The target was an ArnR1-like winged helix-turn-helix domain-containing protein: MPSEMKLTFMQKCIIKYLGQRIPKREEADKNPIPKGEVMEFTMKEMAKAKDTGIKGSAAGTARWPVMFESALKDLVKAGLVKEMKGFLSSKLTLTESGFQTYDQLIKEEQKQ

The starting antibody Fv, numbered sequentially along each chain, was: VH: EVQLQQSGAELVKAGASVKLSCPASGLTPDVPYSHWVKQRPEQGLEWIGRISMDTGVTKFDPKFQGKATITADTSSNTAYLQLSSLTSEDTAVYYCARSYALFLKYWGQGTTLTVSS VL: DIQMTQSSSSFSVSLGDRVTITCKATEDIYILLAWYQQKPGSAPRLLISGASFLQTGVPSRFSGSGSGKDYTLSITSLQTEDVATYYCQQSLNTPWTFGGGTKLEIK

Folding the sequences together gives this model.
């Protein structure tokens, strides 16, 4: 059961974005989200969370695409995200467990 | 490697429309957005808008709403820019570009559009 | 919309100089800023992403810095090949906007 995976900030961003973008869970596989769109959202959230010195933020920004791919790979392995091959690019969606994780993240944000 | 081979120079009369093309070659699934950038003679760069090559969803600078239409043909990996009701203000070089991770990494050579009266 | 201002439209510089080009945003852009170099007759070339990350093949005499609204591009030991126009650009929000450009001229 994937719900015990400890998620990084970047992984939380991926799941939150996918949960927001997929309006009907029963149709999650019919309208997957372009991977590049998820990557851009995630990088923006990483940048905002690192409102610190230039040196630290710059190093993070340079590695964020590579970190995104690694974070995504772990989410797919954990059964939370499904990566689907598209014609020009990969697309992403949430599994049933992924949506359960999304609901937990939103609940946790509402307590803050 | 990604290569953007823009269509050739255009000379078009004022009031007409033109459609510029930007076929891409090379395989990179991480480059899903095509952008268009305008540069008038001796002027700076203006972002016109972009299109998702996968979904067809566009975003535009409000200054180009009604002037510019961006479309894509996913099967040929080609983006298009259509400009309507041309005036002398539309005389410019038009660049297509593909973004990678929020930055315009791959650029075409530019298409010169000249609008005559 | 986020406006990007490069206060100097041109600099007259000498070979070997240290040159600093500035770029100011109307709001915090969280280092989501790029620098492009454009030579006459050519497309722009991405030099720096994320305010300070040099692209592969860009000489180490180029560097970028900044945070919040204020960003700089620096060239140490200026070379003749650095004669170009330099643009900053934010990618936090659409429309993605460029600065007005800063042209370097050697004299």
């Amino acid at each position: 059961m994937p719900s015990e995976m400890k998620l990084t900030f970047m992984q939380k961003c991926i799941i939150k974005y996918l949960g927001q973008r997929i309006p009907k869970r029963e149709e999650a596989d019919k309208n997957p989200i372009p991977k590049g769109e998820v990557m851009e959202f995630t990088m923006k959230e990483m940048a905002k969370a690192k409102d610190t010195g230039i040196k630290g933020s710059a190093a993070g920004t340079a590695r964020w695409p590579v970190m995104f791919e690694s974070a995504l790979k772990d989410l797919v392995k954990a059964g939370l995200v499904k990566e689907m091959k598209g014609f020009l690019s990969s697309k992403l969606t949430l599994t049933e467990s992924g949506f359960q994780t999304y609901d937990q993240l939103i609940k946790e944000e509402q307590k803050q | 490697e990604v290569q953007l081979q823009q269509s050739g120079a255009e000379l078009v009369k004022a009031g007409a429309s033109v459609k510029l093309s930007c076929p891409a070659s090379g395989l990179t699934p991480d480059v899903p957005y095509s952008h268009w950038v305008k540069q008038r003679p001796e002027q700076g760069l203006e972002w016109i808008g972009r299109i998702s090559m996968d979904t067809g969803v566009t975003k535009f600078d409000p200054k180009f709403q009604g002037k510019a239409t961006i479309t894509a043909d996913t099967s040929s990996n080609t983006a298009y820019l259509q400009l309507s009701s041309l005036t002398s203000e539309d005389t410019a070089v038009y660049y297509c570009a593909r973004s990678y991770a929020l930055f315009l990494k791959y650029w075409g050579q530019g298409t010169t559009l000249t609008v005559s009266s | 919309d986020i406006q990007m201002t490069q206060s100097s439209s041109s600099f007259s510089v000498s070979l070997g100089d240290r040159v600093t080009i500035t770029c100011k945003a109307t709001e915090d852009i969280y280092i989501l800023l790029a620098w492009y170099q454009q030579k006459p007759g050519s497309a722009p070339r991405l030099l720096i992403s994320g305010a300070s990350f040099l692209q592969t093949g860009v000489p180490s005499r180029f560097s970028g810095s900044g945070s919040g609204k204020d960003y700089t591009l620096s060239i140490t030991s200026l070379q003749t090949e650095d004669v170009a126009t330099y643009y900053c650009q934010q990618s936090l929000n659409t429309p993605w906007t460029f600065g007005g450009g800063t042209k370097l001229e050697i004299k």

Every structure and binding effect described here was predicted by computation, not measured.

## Variant 1

The light-chain Y30E/G50A variant's predicted affinity for the target decreased. Tyr30, in CDR-L1, had rested against target Ala47 and Lys48, whereas glutamate only grazed Lys44 and Lys48. Position 50, in CDR-L2, made little contact either way. The binder shifted, and heavy-chain Arg50 lost its salt bridge to target Glu40. Perhaps a negative charge near lysines could not replace a well-seated ring.

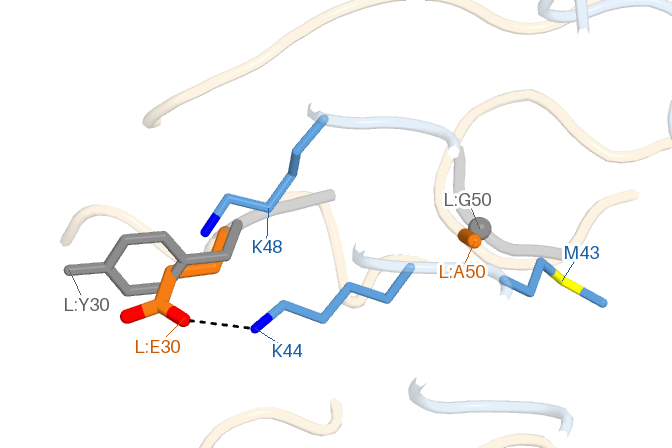
Light-chain Y30E/G50A near target Met43, Lys44 and Lys48, with the old binder overlaid on the new pose, old side chains gray, new ones orange and target residues blue. Throughout, dashed lines are the polar contacts of just the one model drawn; the text follows the consensus of the predictions, so the two can differ.

## Variant 2

With light-chain I31M/S52M, the modelled complex was far looser than with the starting design. Position 31 traded a faint contact with target Thr61 for one with Gly56, and position 52, previously free, reached target Ser57. The pose moved again, suggesting that the long methionines fitted only by displacing the binder.

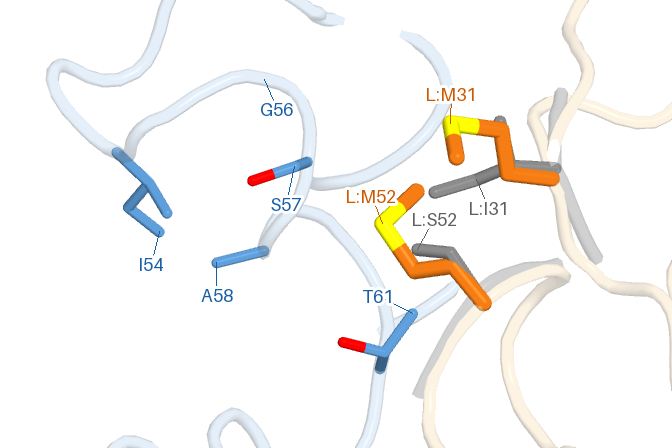
Light-chain I31M/S52M near target Gly56, Ser57 and Thr61.

## Variant 3

The light-chain D28N/F53D variant was predicted to bind more tightly than the starting design. In CDR-L2, Phe53 had simply leaned on target Ala62. Aspartate fitted against Gly60, Thr61 and Ala62, hydrogen-bonding to the Thr61 side chain and the backbones of Thr61 and Ala62. A target helix began here, and the exposed amides at such sites generally suit a carboxylate. Asn28 only brushed target Asp51. Both mutations were carried forward.

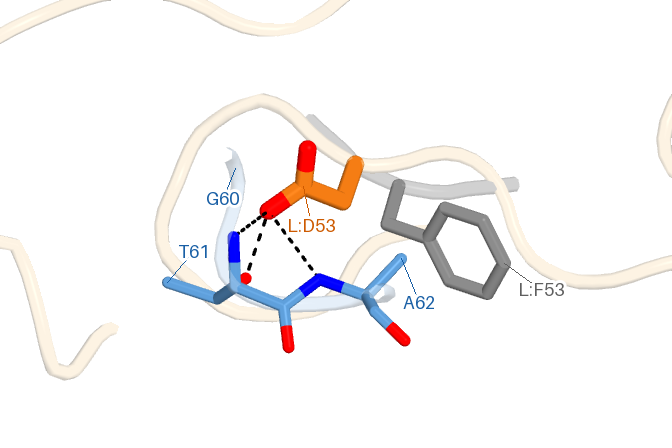
Light-chain F53D beside target Gly60, Thr61 and Ala62.

## Variant 4

With heavy-chain A101P and light-chain N28D/S52K/D53F, predicted binding was essentially unaffected. Notice that this undid both previous mutations. Phe53 gave up the hydrogen bonds and lay against target Ala59 and Gly60, while Asp28 and Lys52 made no lasting contact. In CDR-H3, proline kept alanine's contacts with target Met43 and Pro65. The contacts did not explain why binding held up, and the variant was set aside.

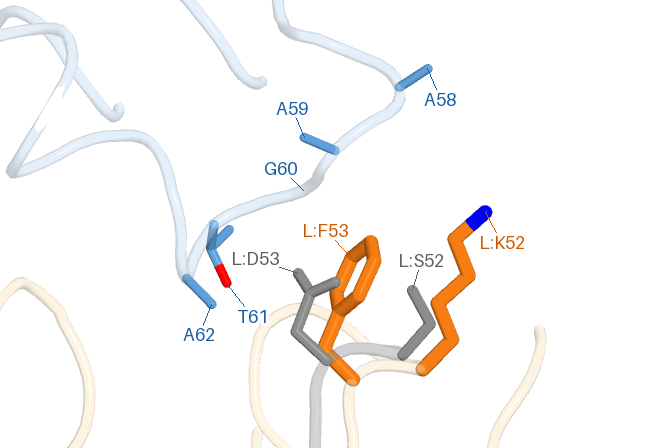
Light-chain S52K/D53F beside target Ala58 through Ala62.

## Variant 5

The heavy-chain A101R/L102R variant's computed affinity fell sharply. Ala101 had sat against target Met43 and Pro65, and Leu102 against Glu40, Met43 and Lys44. The variant could not be placed reliably, so its contacts were unknown. Two long, charged side chains were plausibly too much for this largely nonpolar patch.

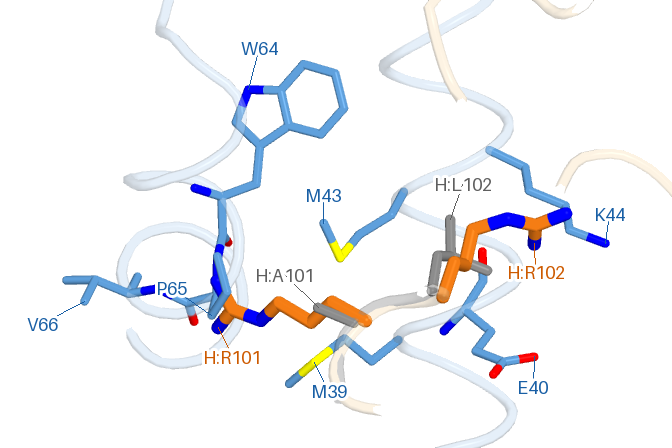
Heavy-chain A101R/L102R overlaid on the earlier pose, near target Glu40, Met43, Lys44 and Pro65.

## Variant 6

The complex bearing heavy-chain A101F and light-chain D53F was predicted to be looser than with the best design so far. Phe101 kept target Met43 and Pro65 and added Met39. Phe53 still covered target Gly60 through Ala62, but without hydrogen bonds. Since variant 4 had tolerated D53F, bulk at position 101 may have contributed.

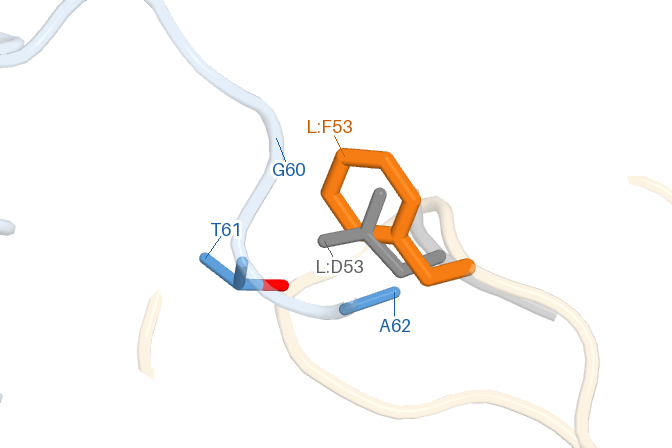
Light-chain D53F beside target Gly60, Thr61 and Ala62.

## Variant 7

The light-chain L92W/T94D variant was computed to bind more tightly than the best design so far. In CDR-L3, tryptophan kept leucine's backbone hydrogen bond to target Lys44 and added packing against Lys44 and Lys48, whose long carbon chains suit a broad ring. Asp94 made no stable contact.

Elsewhere, heavy-chain Tyr100 gained a hydrogen bond to the target Ala62 backbone, and the light-chain Gly68 backbone gained one to target Asp51. The heavy chain lost some contacts with target Glu40 and Met43, including the Arg50 salt bridge. Both mutations were kept.

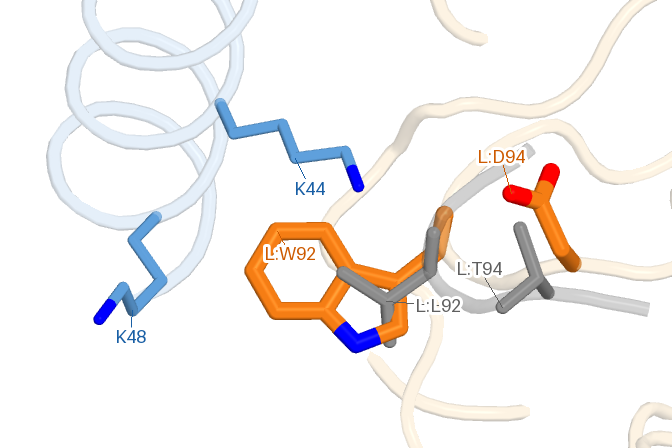
Light-chain L92W/T94D with target Lys44 and Lys48.

## Variant 8

With heavy-chain T28S/Y33G/M53F and light-chain N28K, predicted binding improved. On the heavy chain, Gly33 shed tyrosine's glancing contacts with target Gly36, Glu37 and Glu40, and Phe53 just reached target Leu88. Neither new residue at position 28 engaged the target. Removing the tyrosine may have relieved crowding, but the contacts offered no clear explanation. All four mutations went forward.

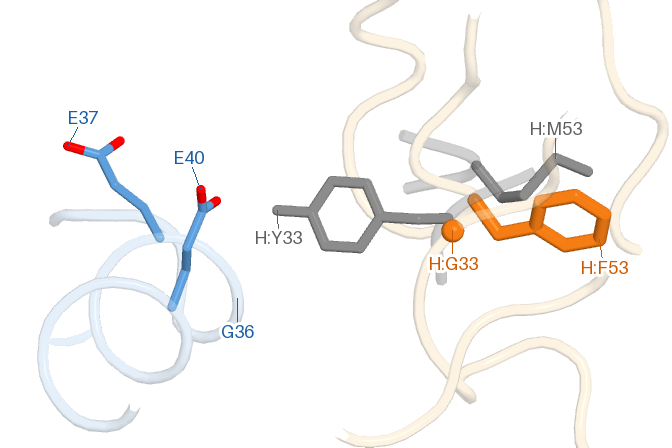
Heavy-chain Y33G/M53F with target Gly36, Glu37 and Glu40.

## Variant 9

For heavy-chain Y100V with light-chain S91I, expected affinity decreased. Tyr100 had lain against target Ala62 and Pro65 and hydrogen-bonded to the Ala62 backbone. Valine, shorter and lacking a hydroxyl, only skimmed Pro65. Ile91 lost serine's faint contact with target Lys44. Heavy-chain Arg50 regained its salt bridge and light-chain Asp53 formed one with target Lys50, apparently without compensating.

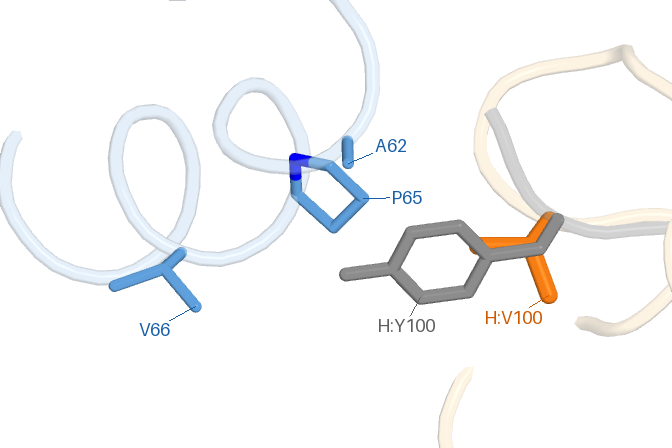
Heavy-chain Y100V near target Ala62, Pro65 and Val66.

## Variant 10

With light-chain G50T/W92Q, the modelled complex was much looser than with the best design so far. Thr50 gained a hydrogen bond to target Thr61. Gln92 retained the backbone bond to target Lys44 but lost the ring's packing against both lysines, and heavy-chain Tyr100 let go of target Ala62. Those losses seemingly outweighed the new bond.

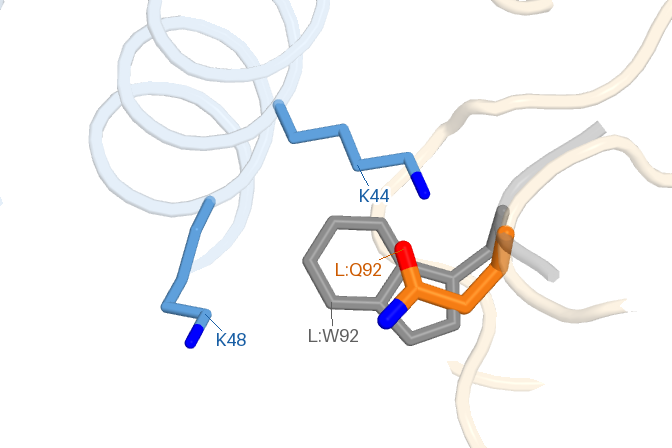
Light-chain W92Q beside target Lys44 and Lys48.

## Variant 11

The variant with heavy-chain L102I and light-chain Y30F was predicted to bind far less tightly than the best design so far. Isoleucine, which branches nearer the backbone, kept only a trace of leucine's contact with target Met43. Phe30 preserved tyrosine's contacts with target Ala47, Lys48 and Asp51. Leucine's shape or tyrosine's hydroxyl may have mattered, though such modest contact changes hardly explained so large a drop.

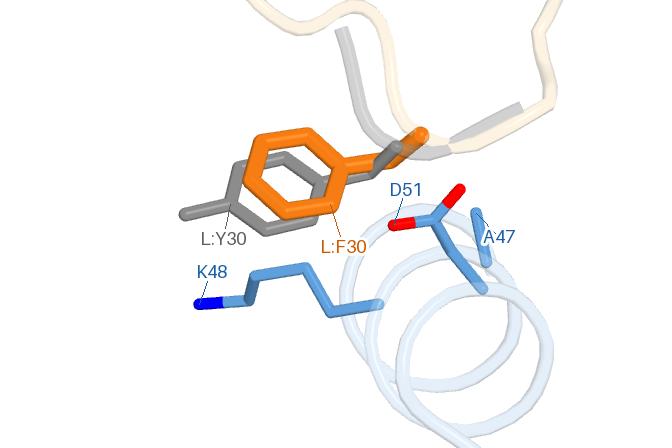
Light-chain Y30F beside target Ala47, Lys48 and Asp51.

## Variant 12

With heavy-chain F53L/F103E, computed binding suffered badly. Position 53 stayed marginal, just touching target Leu88. In CDR-H3, however, Phe103 had pressed against target Thr61, and glutamate found no partner. Neighbouring Tyr100 and Ala101 lost target Ala62 and Pro65, respectively, so the ring may have helped position the whole loop.

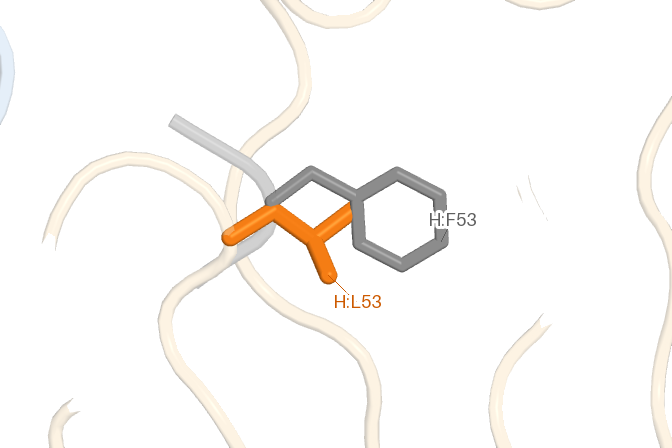
Heavy-chain F53L, with no target residue near enough to draw.

## Variant 13

For heavy-chain D54L with light-chain I31M, predicted affinity dropped steeply. Leu54, in CDR-H2, settled against target Ser89, which aspartate had only grazed. Ile31 had nestled among target Ala47, Lys50 and Asp51, but methionine kept only Lys50. The hydrogen bonds from heavy-chain Tyr100 and light-chain Gly68 also disappeared. Both variants containing I31M fared poorly, hinting that compact isoleucine fitted better, although neither isolated it.

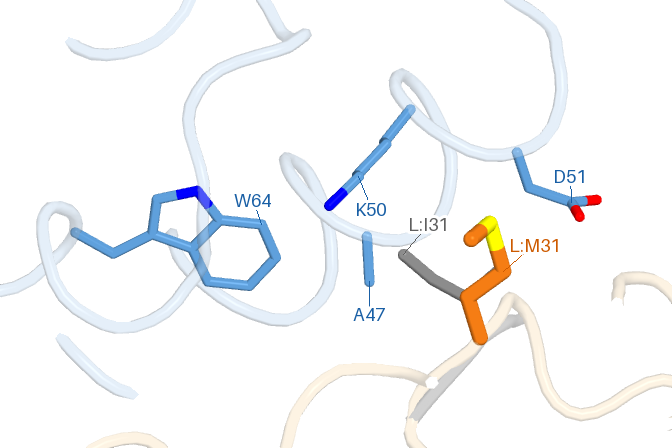
Light-chain I31M near target Ala47, Lys50, Asp51 and Trp64.

## Variant 14

The complex bearing heavy-chain F53Y/D54R and light-chain S49F/W92F was expected to be far looser than with the best design so far. Heavy-chain Tyr53 made no lasting contact, while Arg54 met target Ser89. In the light-chain framework, Phe49 exchanged serine's hydrogen bond to target Thr61 for packing against Ala62. The smaller ring at position 92 covered target Lys48 but held Lys44 only through the backbone bond. Either loss could have contributed.

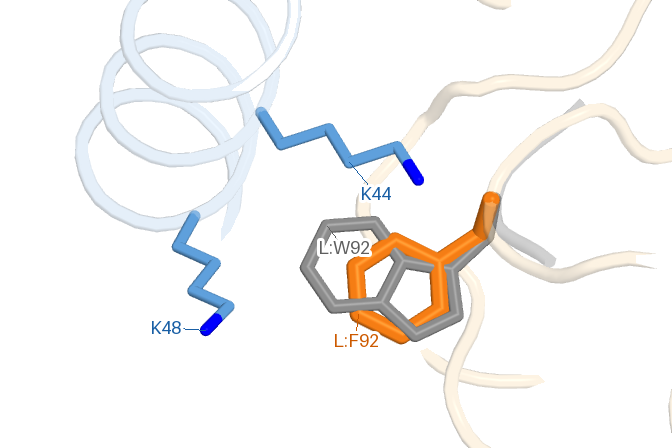
Light-chain W92F beside target Lys44 and Lys48.

## Variant 15

The heavy-chain T55M/L102W variant was modelled as binding less tightly than the best design so far. Methionine kept threonine's contact with target Pro34, and tryptophan kept target Met43 while adding Glu40. The contacts alone did not explain the decline, though a bulky ring may have fitted awkwardly against this helix.

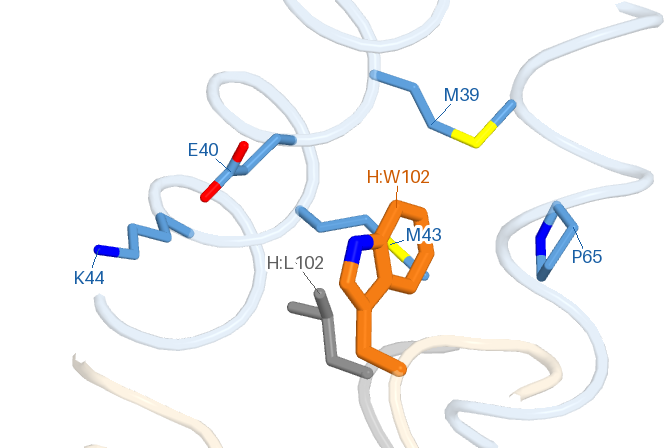
Heavy-chain L102W near target Glu40, Met43 and Lys44.

## Variant 16

With light-chain D53F/W92L, predicted binding suffered greatly. Both positions returned to their starting residues. Phe53 touched target Ala62 but lost the hydrogen bonds to Thr61, and Leu92 lost the packing against target Lys44 and Lys48. Heavy-chain Tyr100 again released target Ala62. Weakening two light-chain footholds together probably unsettled the wider interface.

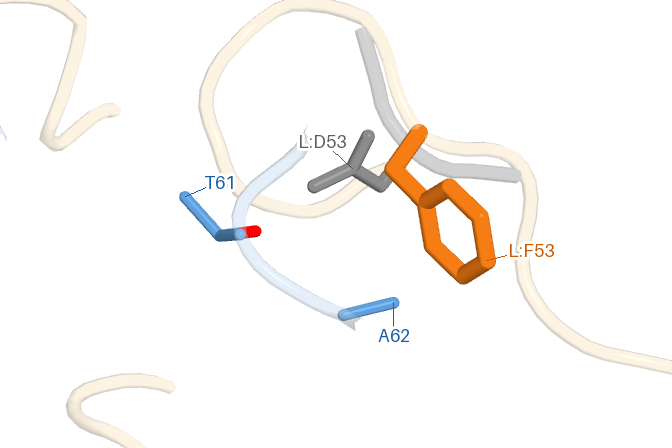
Light-chain D53F near target Thr61 and Ala62, with the old binder overlaid on the new pose.

## Variant 17

For heavy-chain G33S/D54E with light-chain D53F/N93S, computed affinity was roughly maintained. Light-chain Phe53 again lost the hydrogen bonds to target Thr61. Meanwhile, heavy-chain Glu54, one carbon longer than aspartate, hydrogen-bonded to the backbones of target Lys35 and Gly36 and lay against Pro34 and Ser89. Neither new serine engaged the target. One polar anchor may have replaced another, but the mutations were not kept.

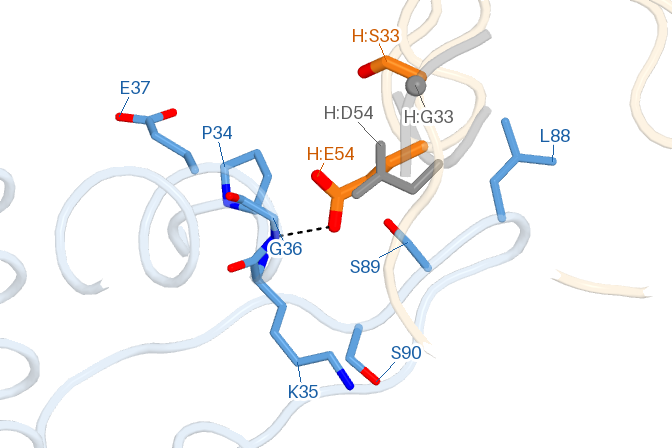
Heavy-chain G33S/D54E near target Pro34, Lys35, Gly36 and Ser89.

## Variant 18

With heavy-chain A101P and light-chain W92L, the predicted complex was much looser than with the best design so far. Proline met target Met39 and Met43 instead of Pro65, leucine lost the lysine packing, and the hydrogen bonds from heavy-chain Tyr100 and light-chain Gly68 vanished. Variant 4 had tolerated A101P in another background, making the missing tryptophan the likelier cause.

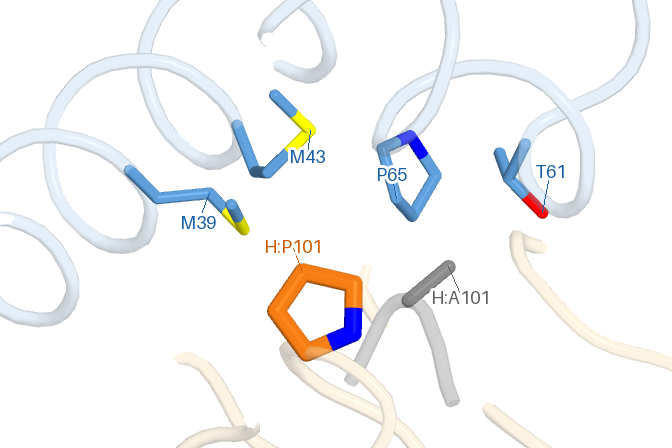
Heavy-chain A101P near target Met39, Met43, Thr61 and Pro65.

## What the predictions favored

Variant 8 was the best overall, with far stronger predicted binding than the start. It carried heavy-chain T28S/Y33G/M53F and light-chain D28K/F53D/L92W/T94D: VH: EVQLQQSGAELVKAGASVKLSCPASGLSPDVPGSHWVKQRPEQGLEWIGRISFDTGVTKFDPKFQGKATITADTSSNTAYLQLSSLTSEDTAVYYCARSYALFLKYWGQGTTLTVSS VL: DIQMTQSSSSFSVSLGDRVTITCKATEKIYILLAWYQQKPGSAPRLLISGASDLQTGVPSRFSGSGSGKDYTLSITSLQTEDVATYYCQQSWNDPWTFGGGTKLEIK

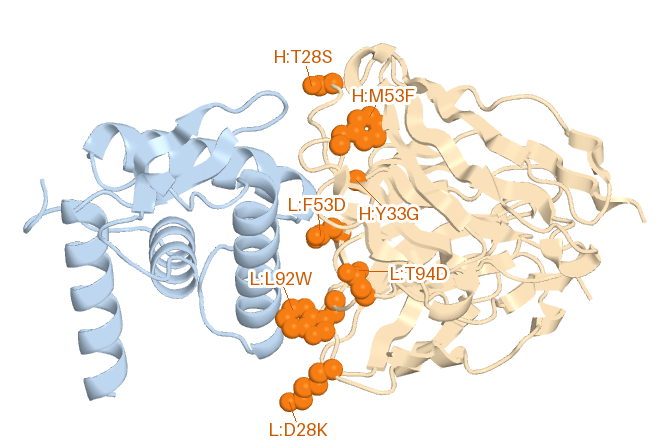
The final complex, with the target pale blue, the binder pale orange and side chains differing from the start as orange spheres.

So what did this target want? On the light chain, the predictions favored tryptophan at position 92 against target Lys44 and Lys48. Every variant replacing it fared far worse, though always with other mutations present. They also favored aromatic Tyr30 and compact Ile31 around target Ala47, and small hydrogen-bonding residues, Ser49 and Asp53, at target Thr61. Asp53 was replaceable in some combinations.

On the heavy chain, they favored a mostly nonpolar CDR-H3: Tyr100 bonding to the target Ala62 backbone, small Ala101 against target Pro65, Leu102 against target Met43, and aromatic Phe103 against target Thr61. They argued against adding charge or bulk to that loop, lengthening light-chain Ile31, or trading well-seated aromatic rings for polar side chains along the target's Lys44 to Lys48 stretch.